Reading a nanobody's interface with vitamin B12 dependent methionine synthase

The target is vitamin B12 dependent methionine synthase from Bacillota, possibly a single domain of it: MEPVILHLPFELSEEELMEKLRLKEGHPYRNRVLELAEEARKIAAPKVIYKHAYVDSNDEHKVIIDGITFKSRILSVNLEAIHRVFPFVVTSGVELEAWGKGITDMFENFCADTIQEIILESASENFKGILDQECGLASASNMNPGSLPDWPITEQKPLFQLLGQVKEQIGVELTESFLLLPVKSISGIRFPKEGTFENCQLCPREKCPGRKSPYNPELKAKYQ

The starting binder is a nanobody of 124 residues: QVKLEESGGGLVQAGGSLRLSCAASERVFYAKAMAWFRQAPGAEREFVAVINWSGGLTYYADSVKGRFTISRDNAKVTVYLQMNNLKREDTAVYFCAVLVSGIFFDEPEYYDYWGQGTQVTVSS

Predicted complex (target, then binder):
């Protein structure tokens, strides 16, 4: 199937921004932060490339999707009895990255990094909603290479091969060190799944600013 | 649970160099920054240097600017502090720390994880 490119809506909540920056009401830095947020709103153009892809085969240690092999036990278990999946790359965009690279003051750099993070998260959530509605997904989950040891960041290479021409289409490059550029980009596979799976459920870390679900040791045992 | 382990401290003559290392027990790629702080006997802990994790931007205290360099190794969860032209005033316990969130990169109270410290002693 041909990849789809969407320009994503996003929200940049001032309350969420101030909370993440730990800036209390009345703090002298708040006015400058609001100026940066307004600059970012005018510049941001977050986008996604995704496709409809099909599981060819699945065994205990790997899954083949449109002829591309992914090596992960957790991915294999999650895609058991799943036929159609949605590989994707979401980015905050090269436009917002260029804006952030022009900022050299450390205070403003930390603010810009947080602004980019919020925009990416908002755009990613909007992508999920758009995809789920268009494809009639009542319940779906994501897996992201690099979020768990079992599915390392090196598996982004087959993901980019599966999507095709990601850099040309949305400006996201997978480097030789397996980092995404722009840095505020997410790669993964969305798939229908009864009961939502989230990577945080398998992560025992106590402090995680991106945590969406509590650690679930019983679920981790399933994948052993 | 993140654990930070500093190494590379020791005794060095004034004008000499040392390279400190800080290894994390697990990837801290969700952090905003890693930093070095130091504490001399009878003094408060003071900011030395910080590197933002995502972009490689660095900032230094005025007292070390031009002499110290903070850097990181993306393949290892390790941050370094190269200390050149050491002075007796640089004698302190050096601590590695991780800032998970916020913008107060030079305030020790905002850092979430700390190493145990490594002693640097500069003699004449």
């Amino acid at each position: 199937m041909e990849p789809v490119i969407l320009h994503l809506p996003f929200e940049l909540s001032e309350e969420e921004l101030m909370e993440k920056l730990r800036l209390k009401e009345g703090h002298p830095y708040r006015n400058r932060v609001l100026e940066l947020a307004e600059e970012a709103r005018k510049i941001a153009a977050p986008k996604v490339i995704y496709k409809h892809a099909y599981v060819d085969s699945n065994d205990e240690h790997k899954v083949i999707i449109d002829g591309i092999t992914f090596k992960s036990r957790i991915l294999s278990v999650n895609l058991e009895a799943i036929h159609r999946v949605f590989p994707f790359v979401v980015t905050s965009g090269v436009e917002l990255e260029a804006w952030g690279k022009g900022i050299t003051d450390m205070f403003e750099n930390f603010c810009a990094d947080t602004i980019q993070e919020i925009i990416l998260e908002s755009a990613s959530e909007n992508f999920k909603g758009i995809l789920d509605q268009e494809c009639g997904l009542a319940s779906a989950s994501n897996m992201n290479p690099g979020s768990l040891p079992d599915w390392p960041i090196t598996e982004q290479k087959p993901l980019f091969q599966l999507l095709g021409q990601v850099k040309e289409q949305i400006g996201v490059e997978l480097t030789e060190s397996f980092l995404l550029l722009p840095v505020k980009s997410i790669s993964g596979i969305r798939f229908p799944k009864e009961g939502t799976f989230e990577n945080c459920q398998l992560c025992p870390r106590e402090k995680c600013p991106g945590r969406k679900s509590p650690y679930n040791p019983e679920l981790k045992a399933k994948y052993q | 649970q993140v654990k930070l382990e500093e190494s590379g401290g020791g005794l060095v003559q004034a004008g000499g160099s040392l390279r400190l290392s800080c290894a994390a027990s697990e990837r801290v790629f969700y952090a905003k920054a890693m930093a070095w702080f130091r504490q001399a006997p009878g003094a408060e802990r003071e900011f030395v240097a910080v590197i933002n994790w995502s972009g490689g931007l660095t900032y230094y205290a005025d007292s070390v600017k031009g002499r110290f360099t903070i850097s990181r190794d993306n393949a290892k969860v390790t941050v370094y502090l190269q200390m050149n032209n050491l002075k007796r005033e640089d004698t302190a316990v050096y601590f590695c720390a991780v800032l998970v969130s916020g913008i107060f990169f030079d305030e020790p109270e905002y850092y979430d994880y700390w190493g145990q410290g490594t002693q640097v002693t500069v003699s004449s």

Residues are numbered sequentially along each chain, not by an antibody scheme. All structures here are computed, and every gain or loss in binding is a model's assessment of the interface, not a measurement.

The site on the target includes a helical stretch bearing Met106, Phe107, Asn109, Phe110 and Asp113, a neighbouring patch around Leu21, Leu23 and Tyr29, and a loop running through Arg205, Lys207 and Pro209. The binder's CDR3 lays Ile103, Phe104 and Phe105 against the first two regions. CDR2 meets target Met106 and Asn109, while CDR1 reaches both the helix and the loop.

Does Tyr30Leu strengthen or weaken the modelled complex? It does neither. Binder Tyr30, in CDR1, rests against target Arg205 and Pro209, whereas leucine finds no lasting partner. The ring's contacts therefore seem to contribute little, and the starting design stays.

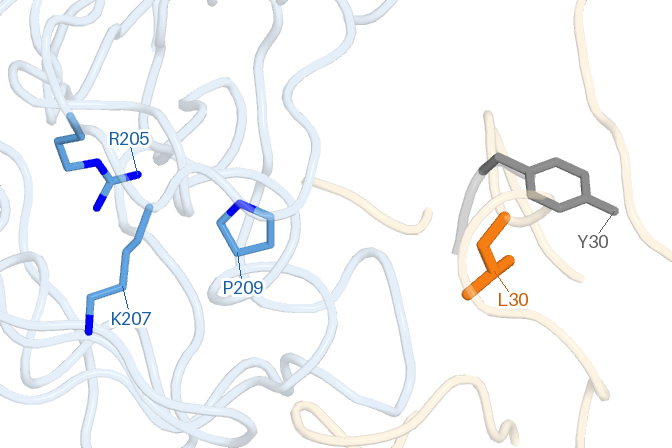
Tyr30Leu near target Arg205, Lys207 and Pro209, with the old side chain gray, the new one orange and target residues blue. Dashes in these pictures mark polar contacts in a single prediction; the discussion ignores those that don't recur across predictions.

Does Leu99Ile/Ile103Leu reduce the binder's predicted affinity? No, it raises it. Both changes are in CDR3, and position 99 touches target Phe110 before and after. Leu103 keeps isoleucine's contacts with target Leu21, Leu23, Tyr29 and Phe107, gives up Phe110, and forms a backbone-to-backbone hydrogen bond with Leu21. Elsewhere, binder Trp53 meets target Val183, and binder Lys32 loses a salt bridge to Glu117 but also moves away from the like-charged Lys184.

Leucine branches farther from the backbone than isoleucine, which may let the loop settle better into this hydrophobic patch, although neither change can be credited alone. This mutant becomes the best design so far, and both changes carry forward.

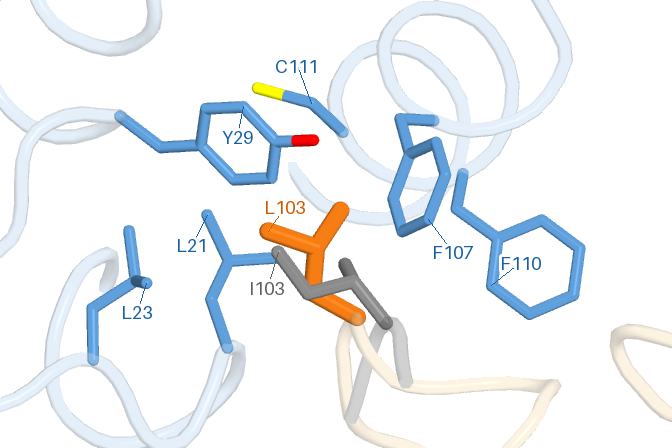
Ile103Leu among target Leu21, Leu23, Tyr29, Phe107, Phe110 and Cys111.

Is complex formation favoured or disfavoured by Ala31Ser? Neither; it is predicted to be about the same. This CDR1 position has no persistent contact with the target as either residue, so the added hydroxyl has no evident partner there. Binder Phe29 loses touch with target Leu179 at no apparent cost. Alanine stays.

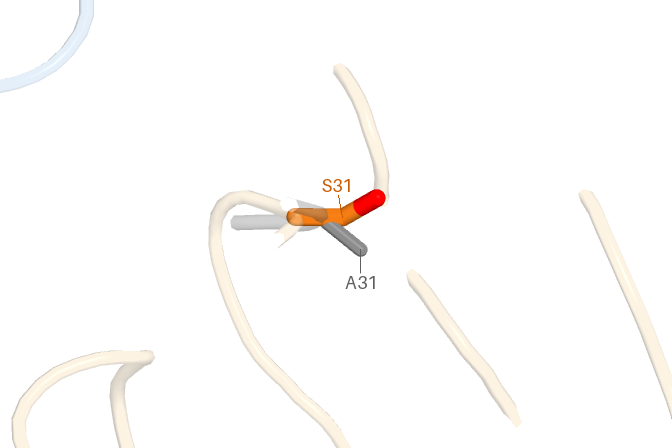
Ala31Ser, with no target residue close enough to be drawn.

Does Leu57Arg strengthen or weaken the complex? It weakens it in the prediction. Binder Leu57, in CDR2, lies against target Thr104, Met106 and Asn109. Arginine keeps only Asn109, to which it adds a hydrogen bond. Binder Tyr30 gains contact with target Arg205, while binder Phe29 and Trp53 part from Leu179 and Val183. The new hydrogen bond probably fails to repay the lost nonpolar contact, and leucine is kept.

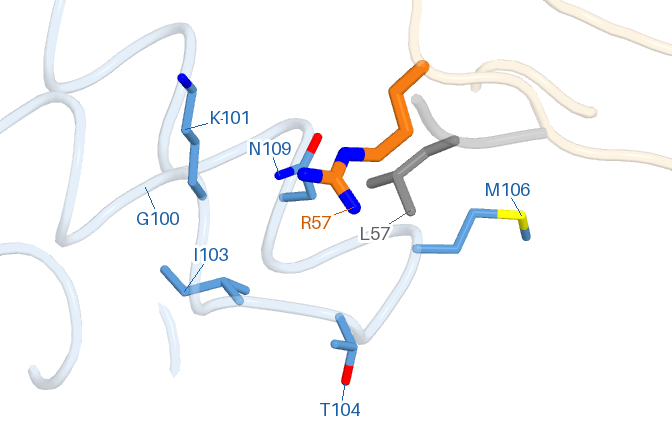
Leu57Arg beside target Ile103, Thr104, Met106 and Asn109.

Does Asn52Gly/Phe104Trp reduce the expected affinity? No, it leaves it roughly as is. In CDR2, glycine gives up asparagine's hydrogen bond to target Asn109 and only grazes Met106. In CDR3, tryptophan keeps phenylalanine's contacts with target Leu23 and His27 and extends to Phe107. The binder also sits differently, losing its contacts with target Leu179 and Val183. A loss at one position may offset a gain at the other, or both may matter little. Neither change is adopted.

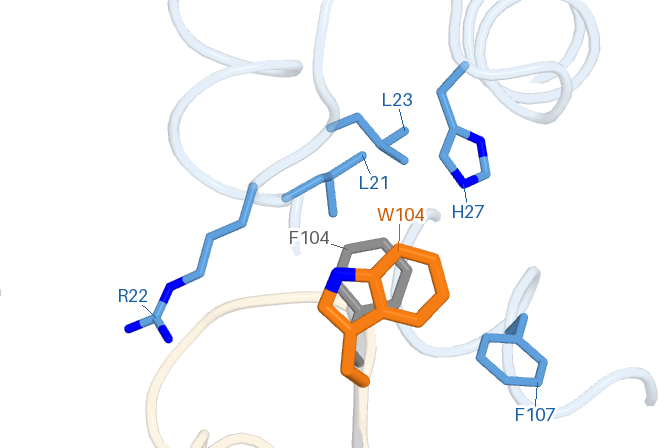
Phe104Trp near target Leu21, Arg22, Leu23, His27 and Phe107.

Is complex formation favoured or disfavoured by Asn52Arg? Favoured, according to the model. Arginine preserves the hydrogen bond to target Asn109, lies along Met106, Asn109, Phe110 and Asp113, and forms a salt bridge with Asp113. Binder Leu103 also gains target Cys111, while binder Trp53 lets go of Val183.

Arginine appears to suit this spot because its long stem can cover nonpolar surface while its charged tip reaches an acid that asparagine does not. The gain follows from this one change, which joins Leu99Ile/Ile103Leu in the best design so far.

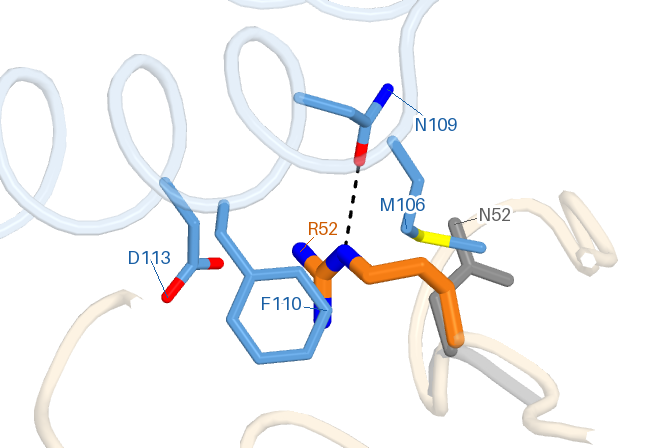
Asn52Arg against target Met106, Asn109, Phe110 and Asp113.

Does Glu26Leu/Phe105Tyr strengthen or weaken the modelled complex? It weakens it. Binder Glu26, in CDR1, by now only brushes target Arg205, and leucine loses even that. In CDR3, Tyr105 touches the same target residues as phenylalanine: Met106, Phe107 and Phe110. The contacts offer no clear explanation. A hydroxyl may be unwelcome in such nonpolar surroundings, or the glutamate's attraction to Arg205 may matter. Both changes are dropped.

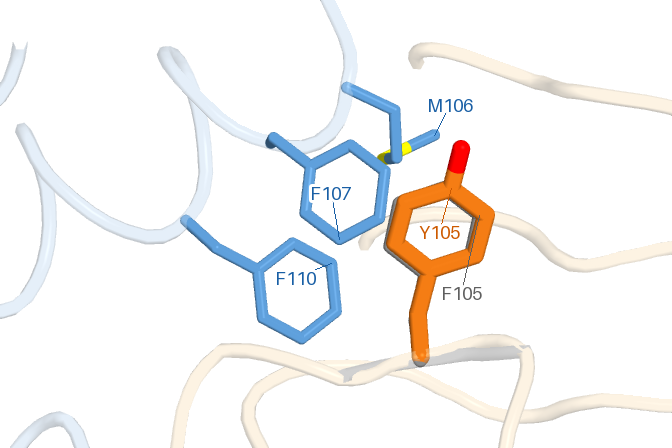
Phe105Tyr beside target Met106, Phe107 and Phe110.

Does Tyr30Ser reduce predicted affinity? No, it stays much the same. In the best design so far, binder Tyr30 hydrogen-bonds to the backbone of target Lys207 and leans on Pro209. Serine retains only a glancing contact with Pro209. As with leucine, removing the ring costs little, which suggests that this position is peripheral. Tyrosine remains.

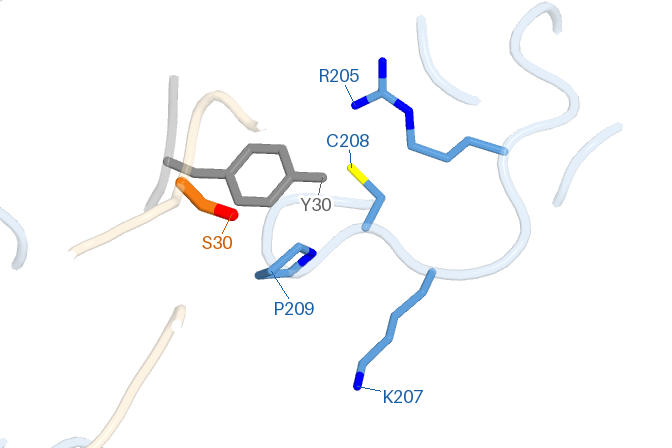
Tyr30Ser near target Arg205, Lys207, Cys208 and Pro209.

Is complex formation favoured or disfavoured by Ala31Ser now that the binder carries Arg52? Neither; the prediction is essentially unchanged. Position 31 again stays clear of the target with either side chain, so there seems to be little for this small change to affect. It is not kept.

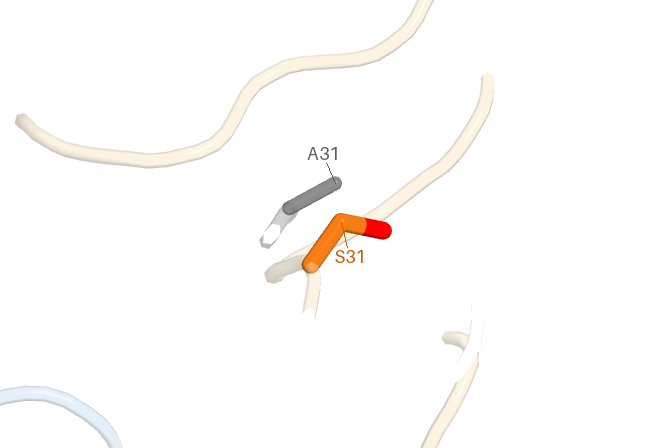
Ala31Ser in the Arg52 design, with no target residue near enough to be shown.

Does Tyr30Arg/Tyr59Trp strengthen or weaken the complex? It is predicted to weaken it. Arg30 trades target Lys207 and Pro209 for Gly210. In CDR2, Trp59 keeps tyrosine's contact with target Met106, adds Asn109 and Phe110, and hydrogen-bonds to the backbone of Thr104. The binder moves, gaining links to target Cys208, Glu117 and Lys184, but its Arg52 leaves Met106, its Leu57 leaves Thr104 and its Phe29 leaves Leu179.

New contacts do not guarantee a better interface. The larger ring may displace its CDR2 neighbours, or arginine may sit poorly beside an already basic loop. Neither change carries forward.

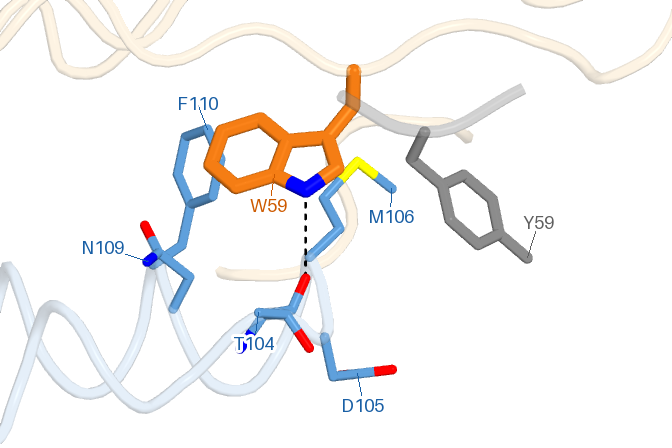
Tyr59Trp near target Thr104, Asp105, Met106, Asn109 and Phe110.

Does Leu57Glu/Tyr59Gly reduce the computed affinity? Yes, it reduces it. Glu57 still touches target Met106 and Asn109 but loses Thr104, and Gly59 scarcely reaches Met106. Binder Lys32 regains its salt bridge with target Glu117, while binder Ile99 and Phe29 lose Phe110 and Leu179. Together, adding a charge and removing a ring plausibly spoil the nonpolar cover over Met106. The mutant is set aside.

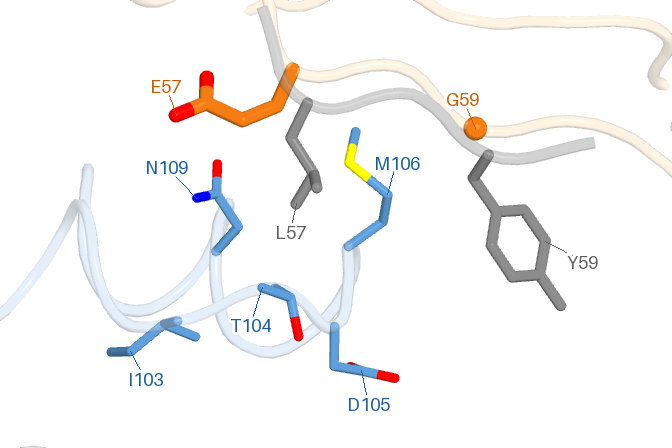
Leu57Glu/Tyr59Gly near target Ile103, Thr104, Asp105, Met106 and Asn109.

Is complex formation favoured or disfavoured by Lys32Phe/Gly102Asp? Strongly disfavoured in the prediction. Binder Lys32, in CDR1, normally lies against target Phe110, hydrogen-bonds to its backbone and to Thr114, and forms a salt bridge with Asp113. Binder Gly102, in CDR3, makes a backbone-to-backbone hydrogen bond with target Lys20. The mutant cannot be placed reliably on the target, so its contacts are unknown. Phenylalanine cannot supply lysine's polar bonds, and aspartate may crowd a close backbone approach. Neither is kept.

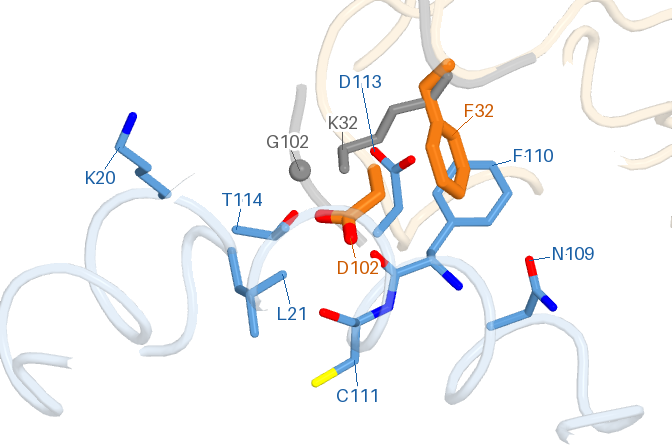
Lys32Phe/Gly102Asp laid onto the earlier design's pose, near target Lys20, Leu21, Phe110, Asp113 and Thr114.

Does Lys32Phe alone strengthen or weaken the modelled complex? It weakens it, though less severely than the pair. The ring touches target Phe110 and Thr114, but the hydrogen bonds and salt bridge are gone. The binder resettles: its Val50 meets target Phe110 as its Ala33 leaves, and its Arg52 gains a salt bridge with Glu117 while losing Met106. Lysine's charged tip thus seems important, and it stays. The comparison also suggests that Gly102Asp adds harm of its own, at least alongside Phe32.

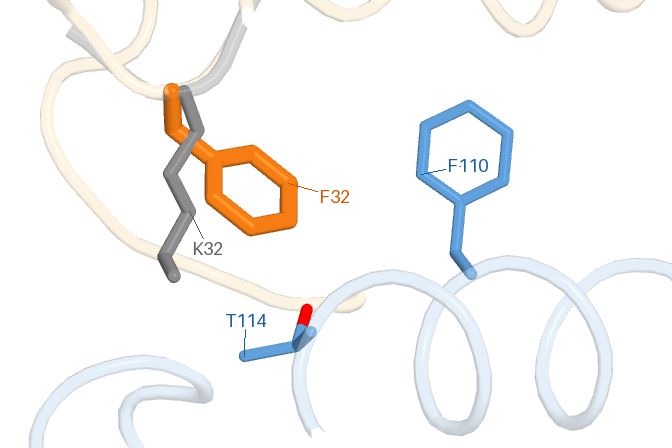
Lys32Phe beside target Phe110 and Thr114, with the old binder laid onto the new pose.

Does Leu57Tyr/Tyr113His reduce the predicted affinity? Yes, it reduces it. Tyr57 hydrogen-bonds to the backbone of target Thr104 and touches Asn109, but loses Met106. In CDR3, histidine gives up binder Tyr113's contact with target Lys207. Binder Arg52 gains a hydrogen bond to the Asn109 backbone yet also leaves Met106, and binder Ile99 and Phe29 lose Phe110 and Leu179. Uncovering Met106 is a plausible cause, as with Leu57Arg, although His113 may share the blame. Both changes are discarded.

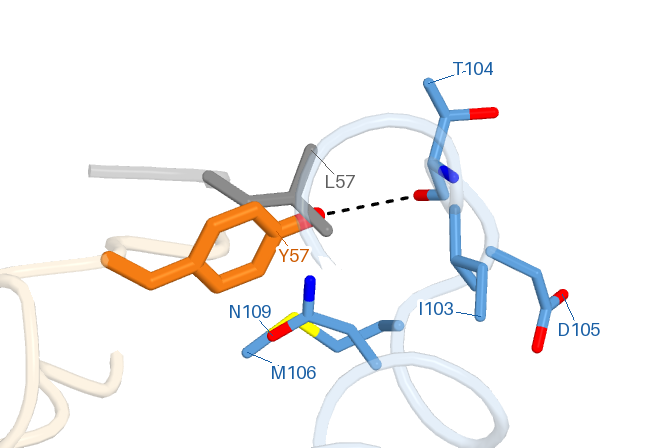
Leu57Tyr near target Ile103, Thr104, Asp105, Met106 and Asn109.

The best design overall carries Asn52Arg/Leu99Ile/Ile103Leu. It is predicted to bind far better than the starting nanobody, with moderate confidence in the modelled interface.

Its sequence is: QVKLEESGGGLVQAGGSLRLSCAASERVFYAKAMAWFRQAPGAEREFVAVIRWSGGLTYYADSVKGRFTISRDNAKVTVYLQMNNLKREDTAVYFCAVIVSGLFFDEPEYYDYWGQGTQVTVSS

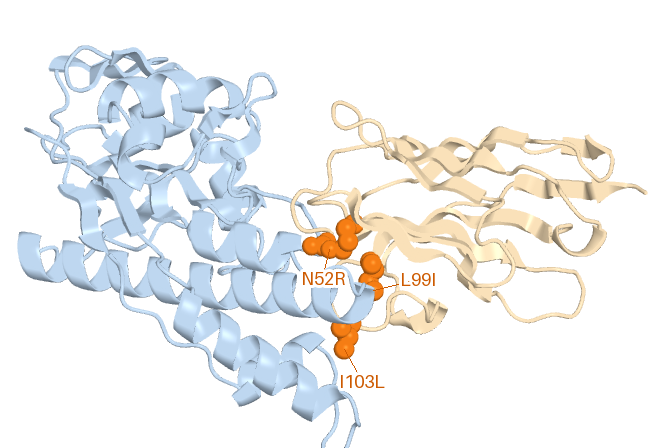
The whole final complex, with the target pale blue, the binder pale orange and the side chains that differ from the start as orange spheres.

For this target, the predictions favour a hydrophobic CDR3 supported by well-placed positive charges. Binder Leu103, Phe104 and Phe105 cover the surface formed by target Leu21, Leu23, Phe107 and their neighbours, with Ile99 against Phe110. Binder Lys32 and Arg52 each combine a long stem that lies against target Phe110 with a charged tip that reaches Asp113. Leucine at binder position 57 and tyrosine at 59 cover target Met106, and glycine at 102 lets the backbone approach target Lys20.

The predictions argue against replacing binder Lys32 with phenylalanine or putting arginine at 57. Glutamate or tyrosine at 57, glycine or tryptophan at 59, aspartate at 102 and tyrosine at 105 also call for caution, though each appears only alongside another change. Binder position 30 tolerates leucine or serine and position 31 tolerates serine, without predicted benefit. Extra hydrogen bonds appear to be a poor trade when they come at the expense of the nonpolar contacts around target Met106 and Phe110.